# Antibody Fv designs against a Thermodesulfobacteriota phosphopantetheine-binding protein

A serine in an Asp-Ser-Leu motif, where proteins of this family typically carry their phosphopantetheine arm, marks the site on this target, a phosphopantetheine-binding protein (or one domain of it) from Thermodesulfobacteriota. The structures and all effects on binding described here are a prediction model's plausible guesses, and none has been measured.

Target sequence: MTRFEKVQGLIQKAGKGKVAVEKIVPAADLRSDLGLDSLAMMELLVLTEEAFGLTISKEDAVATKTVGEMIAYIDSHVTA

Starting Fv: VH: EVQLVESGGGLVRPGRSLRLSCTVSGFTLSDYAMSWVRQAPGKGLEWISFIEIKEFGSTKEYAASVKGRFTISRDDSKNIAYLQMNSLKTEDTAVYYCTRGGRVGDSPWHFGYFDVWGQGTTVTVSS VL: DIQMTQSPSSLSASVGDRVTITCRTSQDINKSLAWYQQKPGKAPKLLIFDASKLQTGVPSRFSGSGSGTVFTLTISSLQPEDFAAYYCQQDRRLPWTFGQGTRLEIK

The two are predicted to dock like this:
Amino acid sequence: MTRFEKVQGLIQKAGKGKVAVEKIVPAADLRSDLGLDSLAMMELLVLTEEAFGLTISKEDAVATKTVGEMIAYIDSHVTA
Amino acid sequence: EVQLVESGGGLVRPGRSLRLSCTVSGFTLSDYAMSWVRQAPGKGLEWISFIEIKEFGSTKEYAASVKGRFTISRDDSKNIAYLQMNSLKTEDTAVYYCTRGGRVGDSPWHFGYFDVWGQGTTVTVSS
Amino acid sequence: DIQMTQSPSSLSASVGDRVTITCRTSQDINKSLAWYQQKPGKAPKLLIFDASKLQTGVPSRFSGSGSGTVFTLTISSLQPEDFAAYYCQQDRRLPWTFGQGTRLEIK
């Protein structure tokens, strides 16, 4: 399973099935393009920490707005 | 000055209904998620309900102790949030506070703590 | 649900003392912890958010620290107006939960 496919699954889970899978592309903004509300964004953060064994600061989470930025953040912090 | 003022509390018999109102001033209600927190006499604090801003679909959440009986709502044009409490039980006796979460547009991780509280309204459910 | 346990449940202290209250959580909450002060007959007041960030208007004698599952609230030099109940609260996952409270009394 690719990093992208894993992140796609986390976004679908946080969105509780309301996010169409074809909208989950690297350029998509998590809030404005995918429509994740505040609770979904909080859940996505928790799911991401659990899935990748990360501790993500709120400052880093705020700076990460798109699917692609989320993947890049994970890639730079996993296995390092 | 930012203020939240609750009203609508009182003494009611079990099984009856009450509607609490939370009137806000000094800020734009439509920018904020809102919650209700209660405190039973001599007890600690219990979060019971949350409502998201309308821009994000006004998603509502409830603690298990009140789900199915209580309904949170908001009227942003009137700067009022509401808590409709049905099928009241003696264990619902408490001071009820409305609370403001973090402003939408800031980090979403800030709305789950409560930066402004009203002074509370007392609900007593007794035979 | 994430359980929040405060210690001590109560303490007596004198004006000028340094006071520390601990909050332990049943799960890792990163820094998603707030502290509130509640005086008798009054609503809670936010002191600290994100474990260590001081809310606007709160005196600098209040500080918070911790991450993960153990957190502390410290009052560096106790003042007469600080005698109150103190609550921790997590906002990592619903339902958002509070500690049982710590009562700080004058000695």

Numbering runs sequentially along each chain, without an antibody scheme. The motif's serine, target Ser38, begins a helix bearing Leu39, Met41, Met42 and Val46, followed by Glu49 and Glu50. A neighbouring helix supplies Lys58, Glu59, Ala61 and Val62. Each candidate is built on, and compared with, the best design so far, called the incumbent.

1. Light-chain D50G with R93N probably binds far more loosely than the incumbent, the starting Fv. Light-chain Asp50 in CDR-L2 pairs with target Lys58, while Arg93 in CDR-L3 pairs with target Glu43 and Glu50 and lies against Val46. Glycine and asparagine have no charge to sustain these salt bridges. The candidate cannot be placed reliably on the target, and neither substitution can be blamed alone.

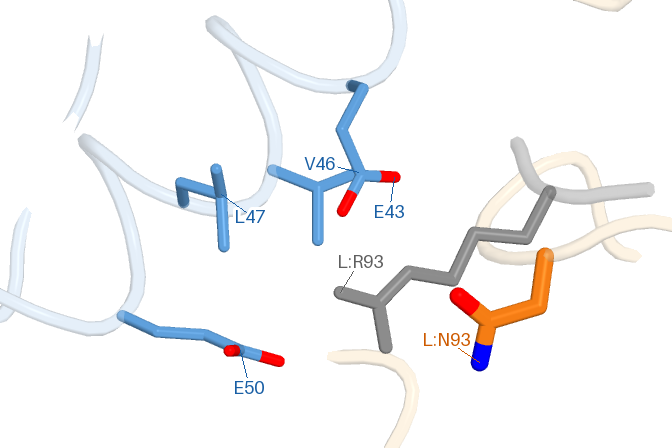
Light-chain R93N beside target Glu43, Val46 and Glu50, with the old side chain in gray, the new one in orange and target residues in blue. Only one of the repeated predictions is pictured each time, with dashes for its possible hydrogen bonds; some don't hold up in repeat predictions, and the text doesn't count them.

2. For the light-chain L94W and W96F candidate, predicted affinity stays about level. Both CDR-L3 positions keep their partners: Trp94 covers target Leu39, and Phe96 covers Leu39 and Met42. Elsewhere, heavy-chain Phe56 slips off target Asp37. This nonpolar patch seems to accept more than one arrangement of bulky side chains. The incumbent stays.

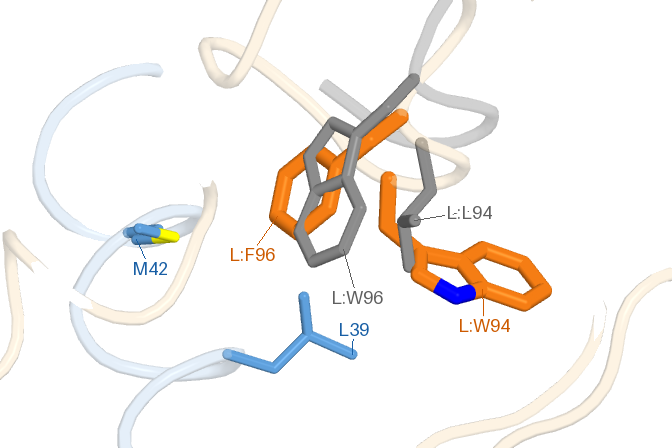
Light-chain L94W and W96F with target Leu39 and Met42.

3. According to the prediction, heavy-chain I53T with W109L leaves the binder about as good at holding the target. Position 53 in CDR-H2 makes no lasting contact either way. Trp109 in CDR-H3 spreads over target Met41, Met42, Leu45, Lys58, Ala61 and Val62, with a backbone hydrogen bond to Lys58. Leucine keeps only Met41, Ala61 and Val62, and heavy-chain Glu61 loses its salt bridge to target Lys16. The large ring appears less necessary than its reach suggests, but neither substitution is kept.

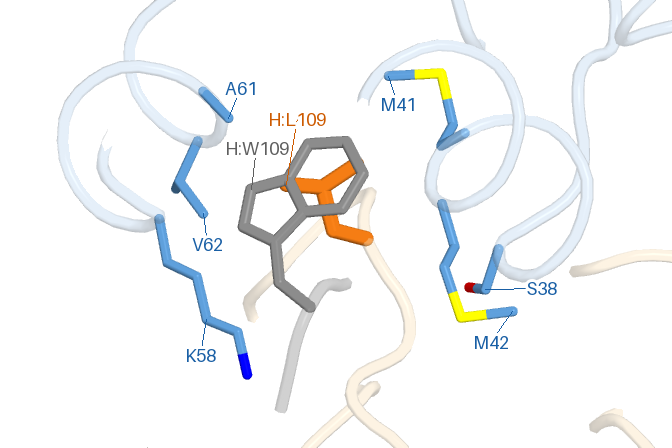
Heavy-chain W109L near target Met41, Met42, Ala61 and Val62, with the old binder laid onto the new pose.

4. Heavy-chain E52R with light-chain D91R and W96F is expected to bind much more weakly. No dependable pose emerges. In the incumbent, heavy-chain Glu52 hydrogen-bonds to target Ser38, light-chain Asp91 grazes Met42 and Lys58, and light-chain Trp96 covers Leu39 and Met42. Since W96F is tolerated in candidate 2, the charge reversals are the likelier cause. Arginine cannot accept a hydrogen bond as glutamate does, and at 91 it would put positive charge near target Lys58.

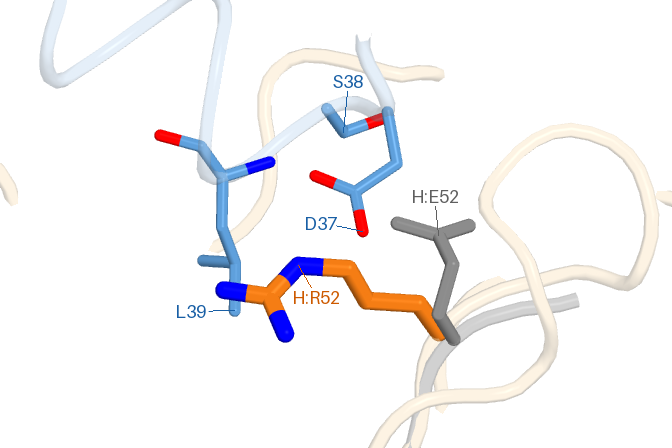
Heavy-chain E52R laid onto the earlier design's pose, beside target Asp37, Ser38 and Leu39.

5. With light-chain K53L, D91N and R93S, computed affinity is roughly unchanged. Leu53 gives up the salt bridge to target Glu59, Ser93 gives up those to Glu43 and Glu50, and Asn91 only brushes Met42. Some packing on target Leu39 and Met42 also goes. Target Lys58, however, gains hydrogen bonds from heavy-chain Tyr113 and light-chain Ser32, which may compensate. The incumbent stays, but the bridges from light-chain Arg93 look dispensable in this setting, turning suspicion toward D50G in candidate 1.

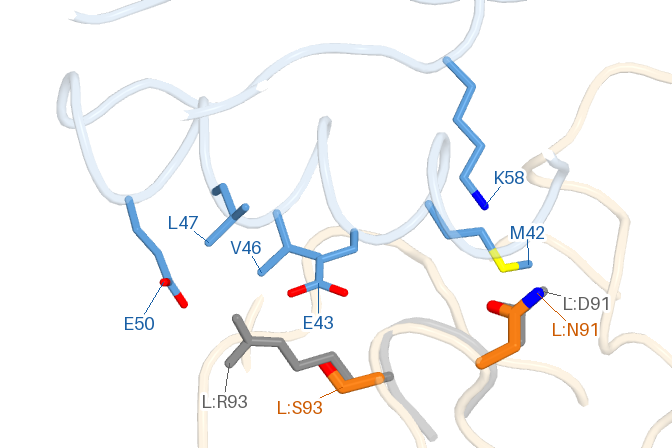
Light-chain R93S and D91N with target Met42, Glu43, Glu50 and Lys58.

6. Heavy-chain F111Y with light-chain R92T is predicted to make the binder far worse at holding the target. Phe111 in CDR-H3 rests on target Ser38 and Met42, whereas tyrosine lies against Lys58. Arg92 in CDR-L3 covers target Val46 and pairs with Glu49, but the short, neutral threonine only skims Val46. Light-chain Arg93 also loses target Glu43. Either the displaced ring or the missing charge could account for the drop.

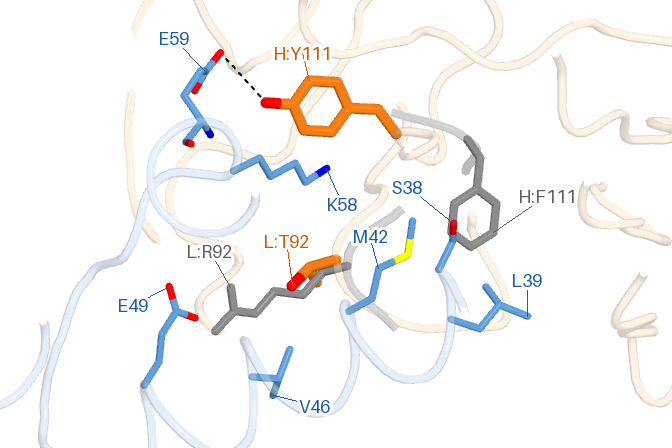
Heavy-chain F111Y and light-chain R92T with target Ser38, Met42, Val46, Glu49 and Lys58.

7. Heavy-chain T59P with light-chain N30L is probably looser than the incumbent. Thr59 in CDR-H2 hydrogen-bonds to target Asp37, which proline can only lean against. Asn30 in CDR-L1 hydrogen-bonds to target Glu49 and the Ile56 backbone, while leucine hardly reaches Glu49. Heavy-chain Val104 gains target Val62, but packing on Leu39 and Met42 thins. Both substitutions remove hydrogen-bond donors facing acids, a plausible reason for the decline.

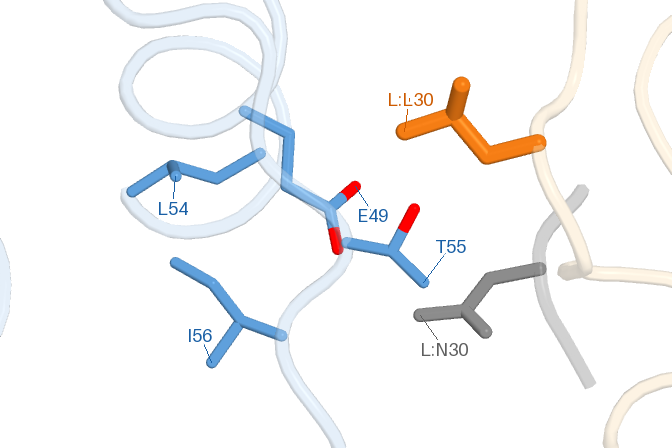
Light-chain N30L beside target Glu49, Thr55 and Ile56.

8. For heavy-chain F50Y with light-chain K53R, modelled affinity holds about steady. Tyr50 in CDR-H2 sits on target Leu39 as phenylalanine does, and Arg53 in CDR-L2 keeps the salt bridge to target Glu59. Each preserves the chemistry of the original residue, and neither is carried forward.

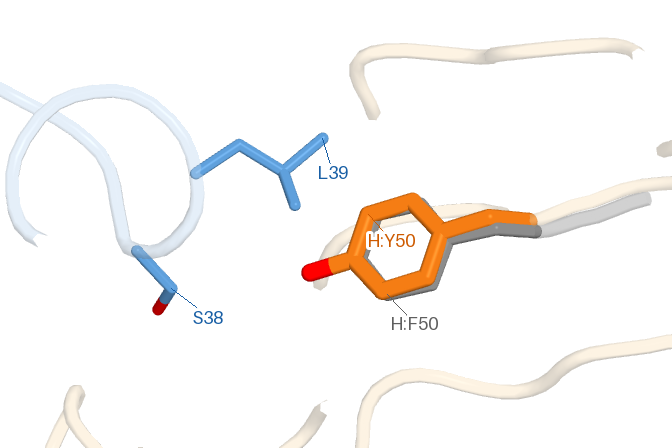
Heavy-chain F50Y beside target Ser38 and Leu39.

9. The prediction has heavy-chain F56L and F111Y with light-chain N30D holding the target far less well. Heavy-chain Leu56 loses the ring's close fit on target Arg31 and Asp37, and Tyr111 keeps Ser38 but not Met42. Light-chain Asp30 leaves target Glu49 for Ser57 and the Lys58 backbone, perhaps repelled by the like charge. CDR-L3 also loses contacts with target Leu39, Glu43 and Val46. F111Y recurs from candidate 6, which makes it suspect without isolating it.

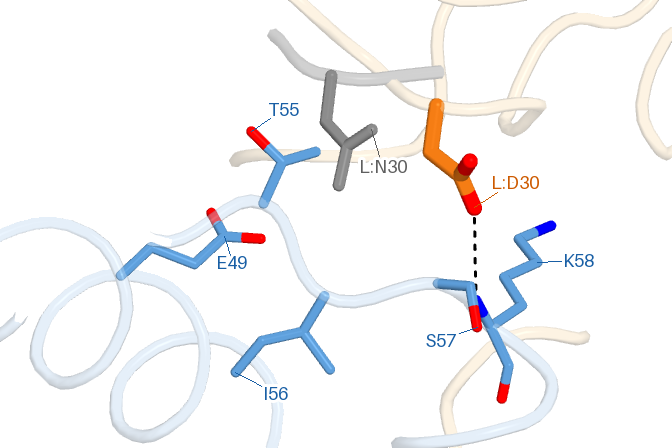
Light-chain N30D with target Glu49, Ile56, Ser57 and Lys58.

10. Light-chain N30G, S32L and D91I together are likely to bind far more loosely, and they yield no credible pose. Glycine removes the side chain that bonds to target Glu49 and Ile56. Light-chain Ser32 and Asp91 both lie at the edge of target Lys58, so leucine and isoleucine may crowd its charged tip while denying it polar partners.

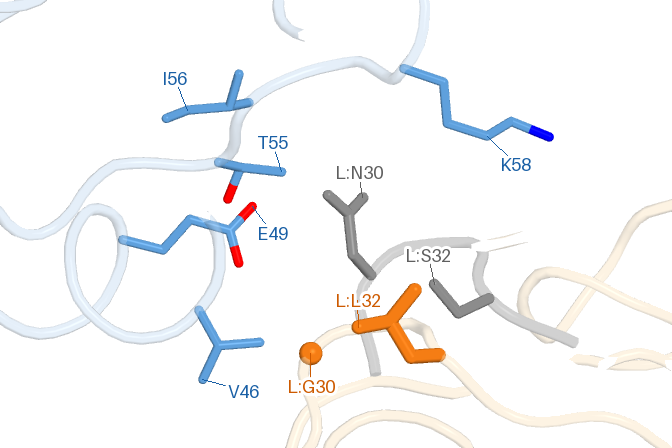
Light-chain N30G and S32L with target Glu49, Ile56 and Lys58.

11. For the heavy-chain A33L, V104L and W109R candidate, predicted affinity rises, and it becomes the incumbent. Leu33 in CDR-H1 now just reaches target Ser38. In CDR-H3, Val104 only grazes target Arg31, whereas Leu104 settles on Lys58 and Val62. Arg109 keeps Met41, Ala61 and Val62 and hydrogen-bonds to the Ala61 backbone, so it offers both a nonpolar stem and a polar tip.

The surroundings shift too. Heavy-chain Glu52 and the His110 backbone gain hydrogen bonds to target Ser38, heavy-chain Phe111 moves from Met42 to Lys58 and Val62, and light-chain Asp91 pairs with Lys58. These gains seem to outweigh lost bonds to target Lys16 and Ile56 and the approach of heavy-chain Glu52 to the like-charged Asp37. The credit belongs to the substitutions jointly.

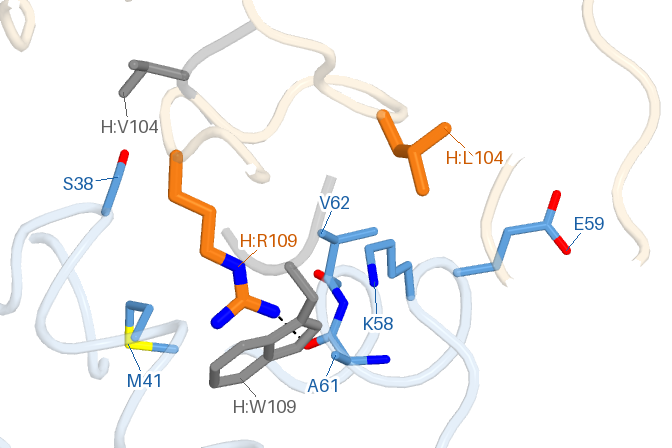
Heavy-chain W109R and V104L with target Met41, Lys58, Ala61 and Val62, the old binder laid onto the new pose.

12. Heavy-chain H110I, F111W and Y113F, all in CDR-H3, greatly weaken the predicted hold. Ile110 lacks the backbone hydrogen bond to target Ser38, and Phe113 draws back from Lys58. Trp111 adds target Leu45 and Ala61 to its contacts, but heavy-chain Arg109 loses its packing on Ala61, and light-chain Asp50 ends up near the like-charged Glu59. The larger ring may be displacing its neighbours.

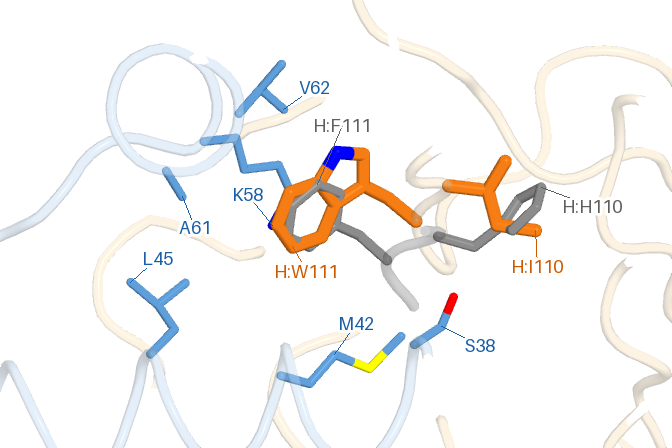
Heavy-chain F111W and H110I with target Ser38, Leu45, Lys58, Ala61 and Val62.

13. Heavy-chain S107G and H110Q with light-chain D91T probably bind much more loosely than the incumbent. No pose can be trusted, so only the old contacts are known: heavy-chain Ser107 on target Val62, the His110 backbone bonded to Ser38, and light-chain Asp91 paired with Lys58. Threonine cannot keep that salt bridge, and glycine may make CDR-H3 too flexible.

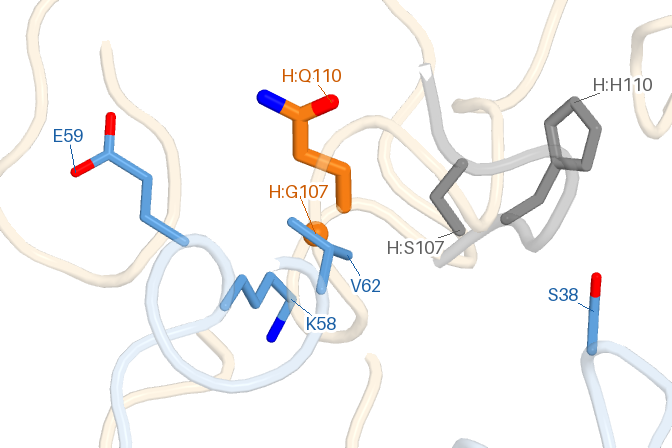
Heavy-chain H110Q and S107G laid onto the earlier design's pose, near target Ser38, Lys58 and Val62.

14. With heavy-chain H110F and light-chain N30S, computed affinity goes up, and this candidate takes over as incumbent. Phe110 loses the backbone bond to target Ser38 and only brushes Arg31, Ser38 and Met42. Ser30 keeps the hydrogen bond to target Glu49 but drops asparagine's contacts with Leu54 and Thr55. Heavy-chain Glu52 no longer sits close to target Asp37. Relief of that repulsion may help, though the otherwise sparser contacts explain little of the gain.

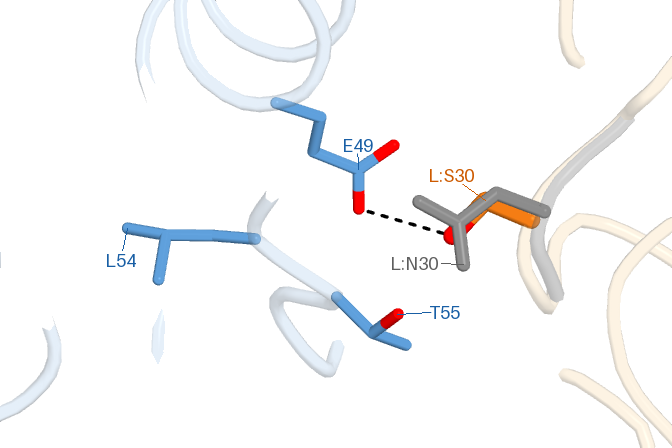
Light-chain N30S beside target Glu49, Leu54 and Thr55.

15. According to the prediction, heavy-chain K54E with D115A makes the binder much worse at holding the target. Neither position, in CDR-H2 and CDR-H3 respectively, touches the target consistently before or after. Heavy-chain Pro108 loses its backbone bond to target Arg31 and Arg109 its packing on Ala61, although Phe110 moves onto Ser38 and Met42 and light-chain Lys53 pairs with Glu59. An indirect effect on loop shape is possible, but the contacts do not explain so large a drop.

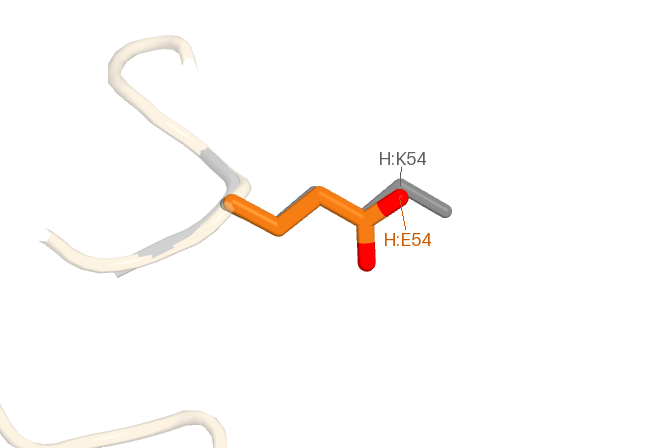
Heavy-chain K54E, with no target residue close enough to be drawn.

16. Heavy-chain L104F and R109I with light-chain S30N are probably looser than the incumbent. Phe104 adds target Glu59 to Lys58 and Val62, and Asn30 regains Leu54 and Thr55. Ile109 lies on target Arg31, Met41 and Val62, but its side chain cannot bond to the Ala61 backbone. Heavy-chain Glu52 is again near target Asp37. The lost bond and the returning repulsion may outweigh the extra packing.

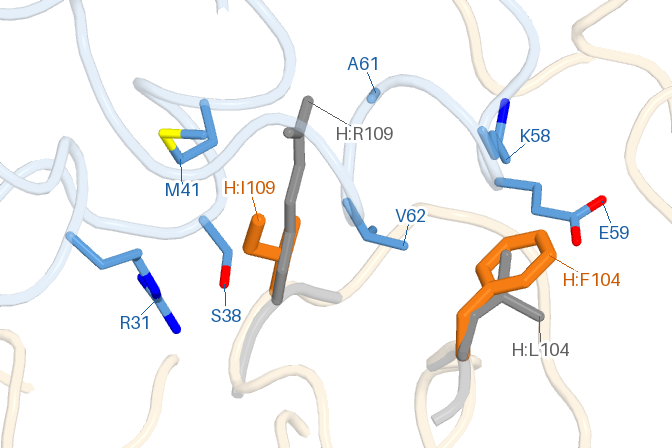
Heavy-chain R109I and L104F with target Arg31, Met41, Lys58, Glu59, Ala61 and Val62.

17. For heavy-chain S58E with R103E, predicted affinity falls steeply. Neither position, in CDR-H2 and CDR-H3 respectively, has a stable target contact in either form. Yet heavy-chain Pro108 loses its bond to target Arg31, and Arg109 loses Met41 and the Ala61 backbone, while Phe110 settles on Arg31 and Ser38. Added negative charge may suit this acid-rich site poorly or may disturb CDR-H3.

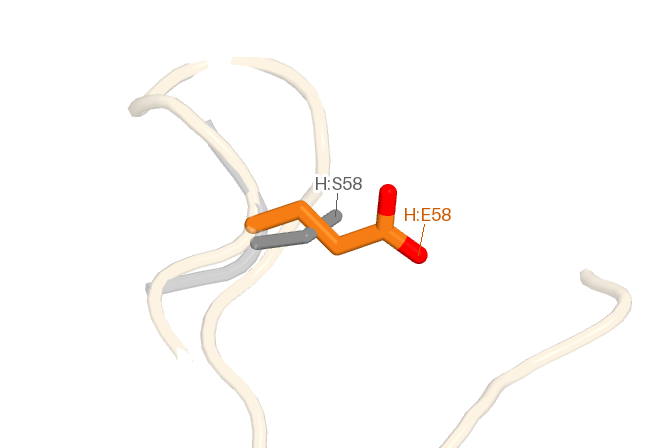
Heavy-chain S58E, which has no target residue near enough to show.

The best design overall is candidate 14, carrying heavy-chain A33L, V104L, W109R and H110F and light-chain N30S. Its modelled interface is confident, and it is predicted to bind far better than the starting Fv.

Final Fv: VH: EVQLVESGGGLVRPGRSLRLSCTVSGFTLSDYLMSWVRQAPGKGLEWISFIEIKEFGSTKEYAASVKGRFTISRDDSKNIAYLQMNSLKTEDTAVYYCTRGGRLGDSPRFFGYFDVWGQGTTVTVSS VL: DIQMTQSPSSLSASVGDRVTITCRTSQDISKSLAWYQQKPGKAPKLLIFDASKLQTGVPSRFSGSGSGTVFTLTISSLQPEDFAAYYCQQDRRLPWTFGQGTRLEIK

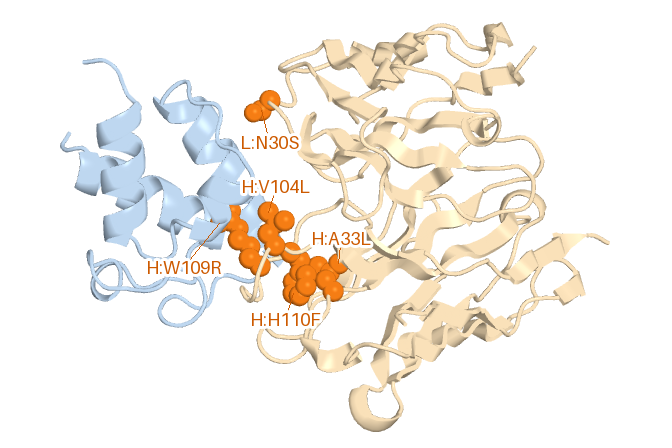
The whole final complex, with the target in pale blue, the binder in pale orange and side chains that differ from the start as orange spheres.

The predictions favor a binder that surrounds target Lys58, with light-chain Asp50, Asp91 and Ser32 as polar partners and heavy-chain Leu104, Phe111 and Tyr113 packed against it. Next to these, heavy-chain Arg109 covers target Met41 and bonds to the Ala61 backbone. Around target Ser38, the favored arrangement has an acid at heavy-chain 52, bonding to the serine and pairing with Arg31, a hydroxyl at 59 for Asp37, and an aromatic ring at 56. Target Leu39 and Met42 take bulky nonpolar residues at heavy-chain 50 and light-chain 94 and 96, with some freedom of choice. Target Glu49 is best served by light-chain Arg92 and a small hydrogen-bond donor at 30, while the bridges from light-chain 53 and 93 appear more negotiable.

The predictions disfavor stripping charged or polar partners from around target Lys58 and Glu49, enlarging heavy-chain Phe111, and adding acids to the heavy-chain loops, even away from the contact surface. Each of these warnings rests on substitutions made in combination.